Side chain swaps in a minibinder against HesB

The target is the Fe-S cluster assembly protein HesB from Actinomycetes.

Target sequence: MLTLTENADAVVTTIVGREDASADAGLRIQTAEGQGPNGEARFAVHVVPSPEPADVVVEGPGSRVFLEDAAAEALSDKVLDAGVDDQGAVSFTILPQPA

Starting minibinder sequence: NKRRRRIRRKIRKVLNKLFKMLREIMGVDPKELKKKPYPQITSKPKSLEDTARHGIDLAKLVLKRVPKGSKRYKKYLKFYKKLSKELLRLLKQQ

Structure prediction before any mutation:
């Protein structure tokens, strides 16, 4: 199952809280069309007011992440991390889970 | 317009300081962010205004990680209050 770092939880909490006041709101992750530079899967994120019926729900201390079926499978052994880049934009990074 | 561009440059300078503080608390290295990240997740701020307001909110939340009795906390809180106040003032001026 996908896990979130403390940084990812904080970033998701603030993004969701700023974009949607719904009590059930969360960050939805789904597979995206195309591939990265090395042929890896791509993902898109959106703030949504509630999960879709078939979404996998990952709950953090302050945040909720909703995974489309395909994304849940692709991310099942991964960690979602987050940071802020040189230009102040939020970035999410997919990392392997620790051994 | 020259005035607006000057104000936006000031906003970016203050934001750089705020995000540097954020990365220090979060333990994020900008050089690691530039490494080939993968898979990529595409989410970008839409405006300088949105970036500034998000940064203020994120910094407030992330400050909770620093022990409240420490010198680090007092320093970061003072800095956060200064930067957030300045950002909000500059946003109103543009």
């Amino acid at each position: 199952m996908l896990t979130l770092t403390e940084n990812a939880d904080a970033v998701v909490t603030t993004i969701v809280g700023r974009e949607d006041a719904s009590a059930d709101a969360g960050l939805r992750i789904q597979t995206a069309e195309g591939q990265g530079p090395n042929g890896e899967a791509r993902f898109a994120v959106h703030v949504v007011p509630s999960p879709e019926p078939a979404d996998v729900v990952v709950e953090g201390p302050g945040s909720r992440v909703f995974l489309e079926d395909a994304a849940a499978e692709a991310l099942s052994d991964k960690v979602l991390d987050a940071g802020v880049d040189d230009q102040g934009a939020v970035s999410f990074t997919i990392l392997p889970q620790p051994a | 317009n020259k005035r607006r561009r000057r104000i936006r440059r000031k906003i970016r300078k203050v934001l750089n300081k705020l995000f540097k503080m954020l990365r220090e608390i979060m333990g994020v290295d900008p050089k690691e962010l530039k490494k080939k990240p993968y898979p990529q997740i595409t989410s970008k701020p839409k405006s300088l205004e949105d970036t500034a307001r998000h940064g203020i909110d994120l910094a407030k939340l992330v400050l909770k990680r620093v022990p409240k009795g420490s010198k680090r906390y007092k320093k970061y809180l003072k800095f956060y209050k200064k930067l957030s106040k300045e950002l909000l003032r500059l946003l109103k001026q543009q």

Every structure and binding effect described here was predicted by a model, and none was measured in an experiment.

The first trial, R65K in the binder's third helix, was predicted to weaken binding greatly. The arginine had rested against target E6 and N7, hydrogen bonding to N7 and to the backbone of E6. With lysine, the binder could not be placed reliably. Lysine keeps the charge but lacks arginine's broad, branched set of hydrogen bond donors, so charge alone was probably not enough. The starting design remained the current lead.

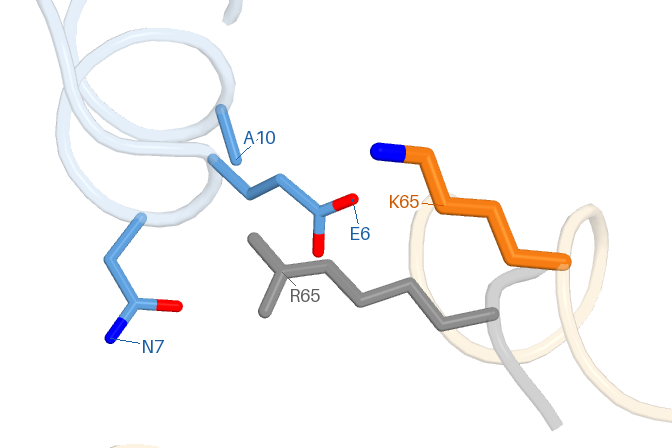
R65K overlaid on the earlier pose, with the old side chain in gray, the new one in orange and target E6, N7 and A10 in blue. Only one of the repeated predictions is pictured each time, with dashes for its possible hydrogen bonds; the discussion ignores those that don't recur across predictions.

T51S, earlier in the same helix, was predicted to be tolerated, with no real change. Threonine had only grazed target Q87 and G88, whereas serine hydrogen bonded to the backbone of Q87, and binder F19 gained contact with target D86 and Q87. These additions brought no clear benefit, and the swap was not kept.

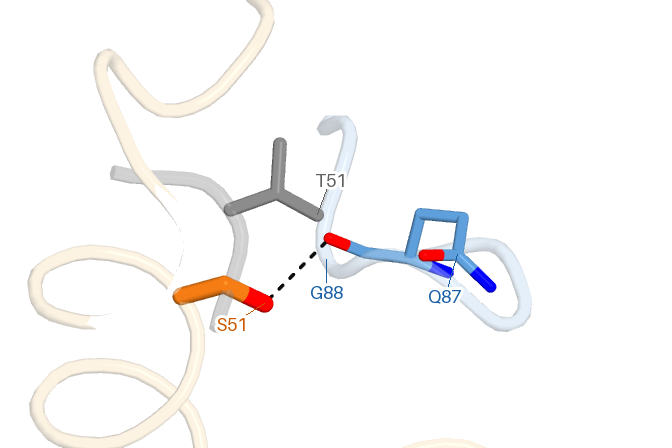
T51S beside target Q87 and G88.

With M26E, in the first helix, the modelled interface deteriorated sharply. Methionine had lain against target N7 and hydrogen bonded to it through its own backbone. Glutamate offers the same backbone, yet gave no dependable complex, which suggests that the flexible, nonpolar side chain mattered.

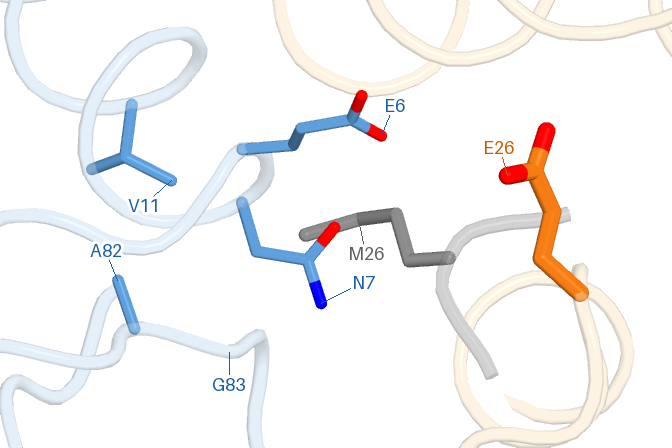
M26E overlaid on the earlier pose, near target N7, V11, A82 and G83.

The next trial, M26Y, was predicted to be highly damaging. The methionine's contact with target N7 gave way to an uncertain binding arrangement. Tyrosine has plenty of nonpolar surface, but its rigid ring may not fit where a slender chain did.

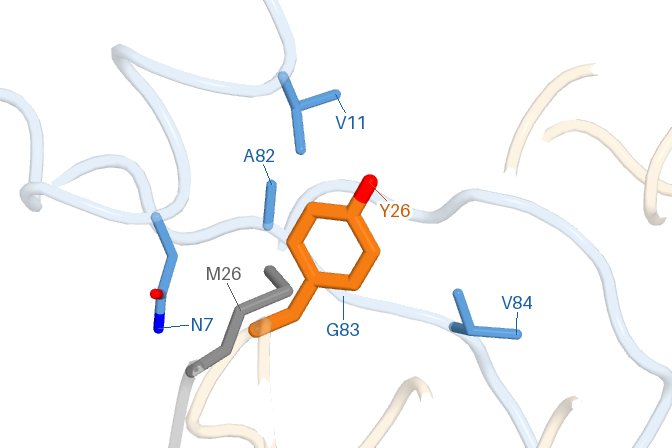
M26Y with target N7, V11, G83 and V84.

R65F was predicted to weaken binding severely. A phenylalanine side chain cannot make the hydrogen bonds that arginine made to target E6 and N7, a likely reason why no convincing complex emerged.

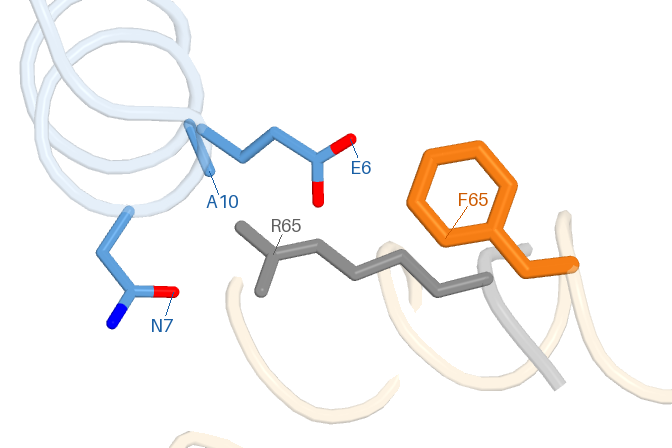
R65F overlaid on the earlier pose, beside target E6, N7 and A10.

P45W, in a binder loop, made the modelled interface deteriorate badly. Proline had sat against target A89, while the tryptophan variant had no trustworthy placement. Either the added bulk or the loss of proline's backbone restraint could have been responsible.

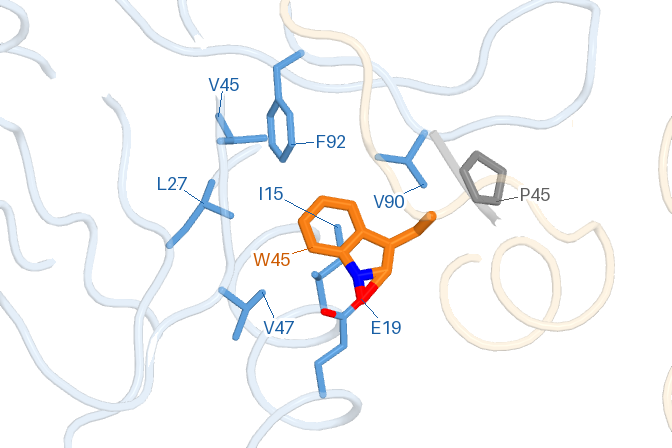
P45W among target I15, E19, V45, V90 and F92.

In the third helix, L58Y was predicted to be very damaging. Leucine had nestled against A10, V11 and T14 on a target helix, and with tyrosine the docking became uncertain. That largely nonpolar patch plausibly has little room for a longer ring with a polar tip.

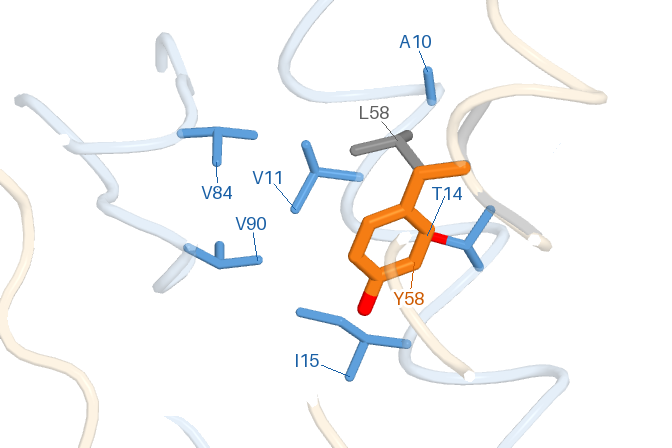
L58Y overlaid on the earlier pose, facing target A10, V11 and T14.

The first-helix swap R23A was predicted to weaken binding by a wide margin. Arginine had reached across to hydrogen bond with the backbone of target D85. Alanine has neither the length nor the side chain donors for this, which may be why the model could not settle on a complex.

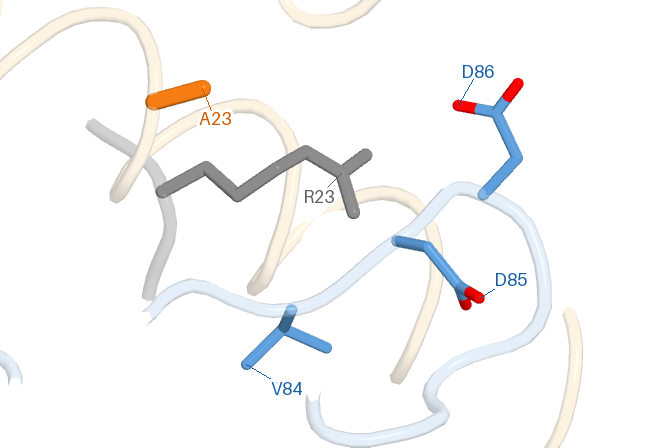
R23A overlaid on the earlier pose, near target V84, D85 and D86.

M26T brought a steep deterioration in the modelled interface. No reliable arrangement replaced the one in which methionine met target N7. With charged, aromatic and short branched replacements all faring poorly, the position seemed to need a long, pliable, nonpolar chain. The starting design was still the current lead.

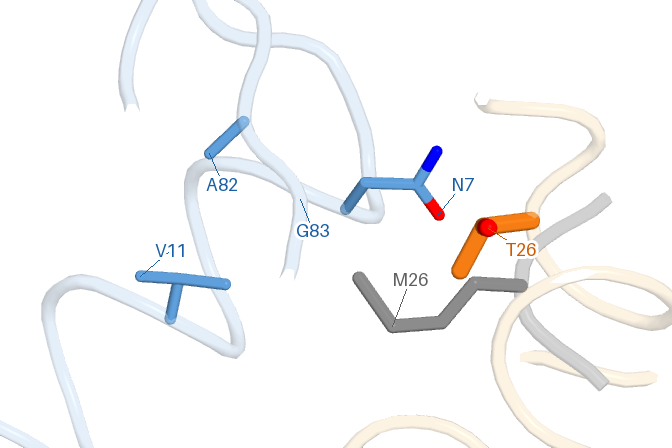
M26T with target N7, V11, A82 and G83.

S43Y, on the binder's strand, was predicted to strengthen binding. Serine had scarcely reached target V90. Tyrosine lay against target I15, E19 and V90 and hydrogen bonded to E19, while its backbone paired with that of V90. It appears to suit this spot because the ring can cover nonpolar side chains while the hydroxyl can meet an acidic one. This variant became the current lead, and the swap was carried forward.

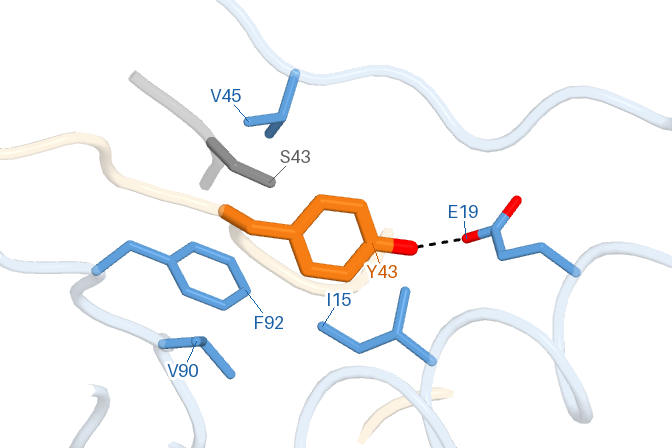
S43Y among target I15, E19, V45, V90 and F92.

Against that new lead, P45S was predicted to be strongly damaging. The loop proline, which by then contacted target G88, gave way to a serine that hydrogen bonded to the backbone of target V90. The contacts alone do not explain the loss. Since both a large and a small replacement did badly, proline's stiffness may have been holding the loop in a useful shape.

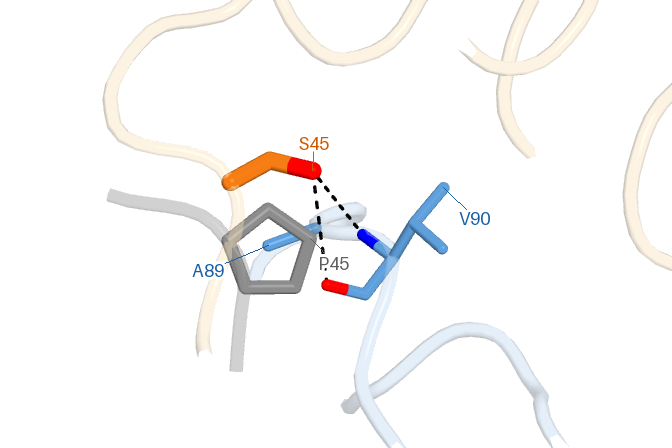
P45S near target A89 and V90, with the old binder overlaid on the new pose.

The strand swap Q40R left the modelled interface about as good as before. Glutamine's hydrogen bond to target S91 was lost, and arginine only brushed S91 and F92, while binder L61 picked up contact with target T14. That hydrogen bond seemed dispensable, but the current lead kept its glutamine.

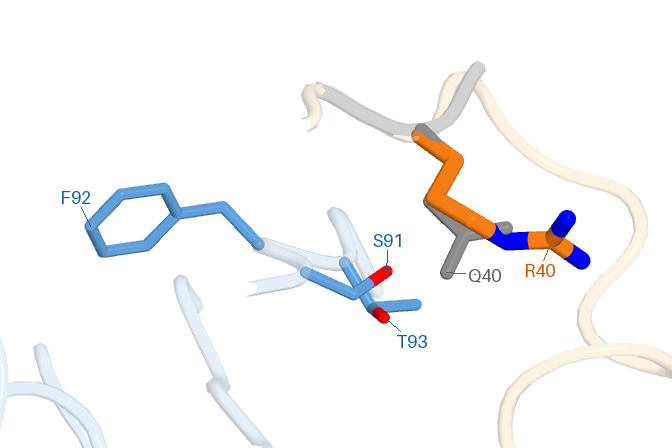
Q40R beside target S91, F92 and T93.

Y38F, in the loop before the strand, was predicted to be tolerated without a gain. Tyrosine had touched target P37 and E40, and phenylalanine retained only the contact with P37. The hydroxyl apparently contributed little, and the swap was not adopted.

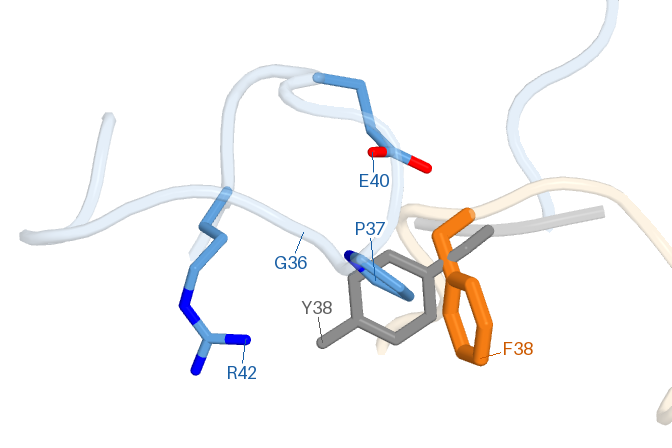
Y38F with target G36, P37, E40 and R42.

L58A was predicted to weaken binding substantially. Where leucine had covered target A10, V11 and T14, alanine reached only T14, and a new contact between binder L22 and target V84 did not make up the difference. Taken with the tyrosine trial, this points to a site that needs a medium-sized nonpolar side chain.

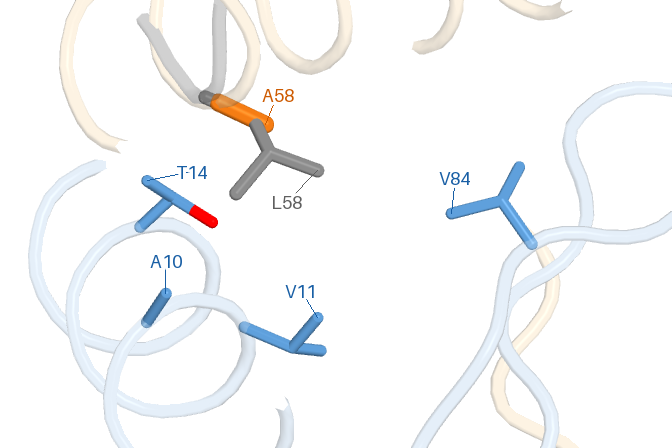
L58A facing target A10, V11, T14 and V84.

R65K was tried again, now alongside Y43, and the modelled interface deteriorated greatly. Lysine kept a hydrogen bond to target N7, but lost arginine's close fit against E6 and N7, its hydrogen bond to the E6 backbone and the salt bridge it made with E6 in this lead. Binder Y38 gained contact with target I94, to little avail. Arginine's value probably lay in engaging both neighbours at once.

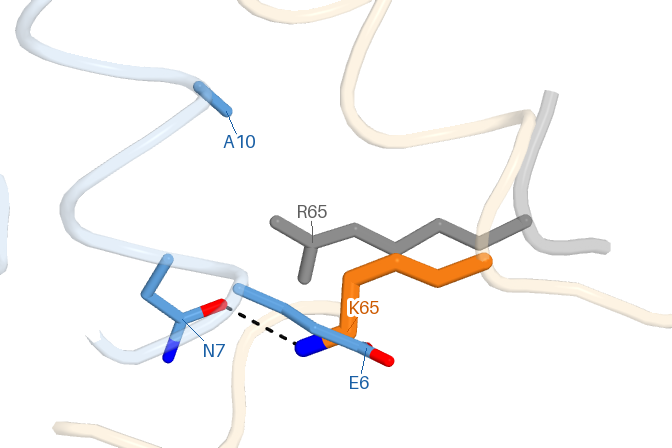
R65K beside target E6, N7 and A10.

R65Y was predicted to be severely damaging. The arginine's bonds to target E6 and N7 gave way to a complex that could not be modelled with any certainty. Tyrosine can hydrogen bond, but a neutral hydroxyl is presumably a poor substitute for arginine's charged, branched tip. The current lead stood.

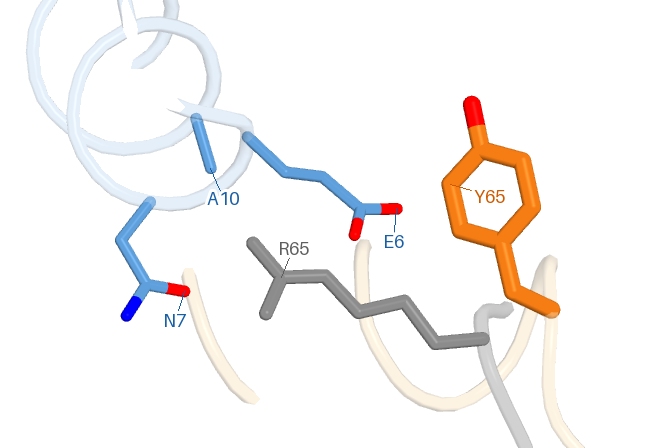
R65Y overlaid on the earlier pose, near target E6, N7 and A10.

With P37G, in the loop leading into the binder's strand, the modelled interface improved. The proline had made no consistent contact with the target, whereas the glycine backbone hydrogen bonded to target N38. Further away, binder R23 gained a hydrogen bond to the backbone of target V84, and binder P30 settled against target G83 and V84. Glycine allows backbone shapes that proline forbids, which may have let this region fit more closely. The swap was kept.

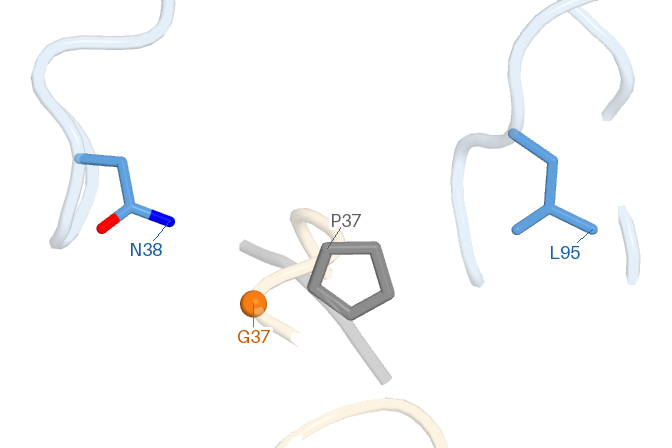
P37G with target N38 and L95.

The best design overall was therefore P37G/S43Y, predicted to bind far more strongly than the starting design.

Final sequence: NKRRRRIRRKIRKVLNKLFKMLREIMGVDPKELKKKGYPQITYKPKSLEDTARHGIDLAKLVLKRVPKGSKRYKKYLKFYKKLSKELLRLLKQQ

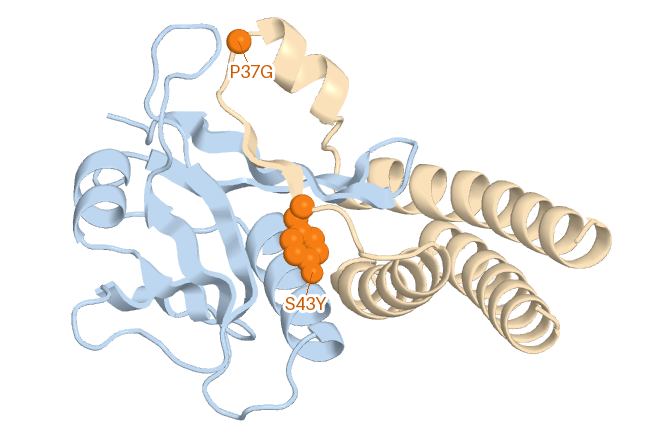
The whole final complex, with the target in pale blue, the binder in pale orange and the P37G/S43Y positions as orange spheres.

The predictions favor a binder that engages both the target helix running from E6 to E19 and the target strand around V90 to I94. Along the helix, they favor arginine at binder position 65 for target E6 and N7, methionine at 26 beside target N7, and leucine at 58 over target A10, V11 and T14. Tyrosine at binder position 43 links the two regions, meeting target I15 and E19 while pairing with the backbone of V90. Arginine at binder position 23 holds the backbone of target V84 and D85 and forms a salt bridge with D86. Binder I41 against target F43, V45 and I94, and binder D57 paired with target R18, also belong to the modelled interface, though neither was varied.

In the binder's loops, the predictions favor glycine at 37 but proline at 45, so flexibility has to be judged site by site. They leave some latitude at binder positions 38, 40 and 51, each of which tolerated the one swap tried. They argue against lysine or aromatic rings at 65, much larger or smaller side chains at 58, acidic, aromatic or short polar replacements at 26, trimming the arginine at 23, and giving up the proline at 45.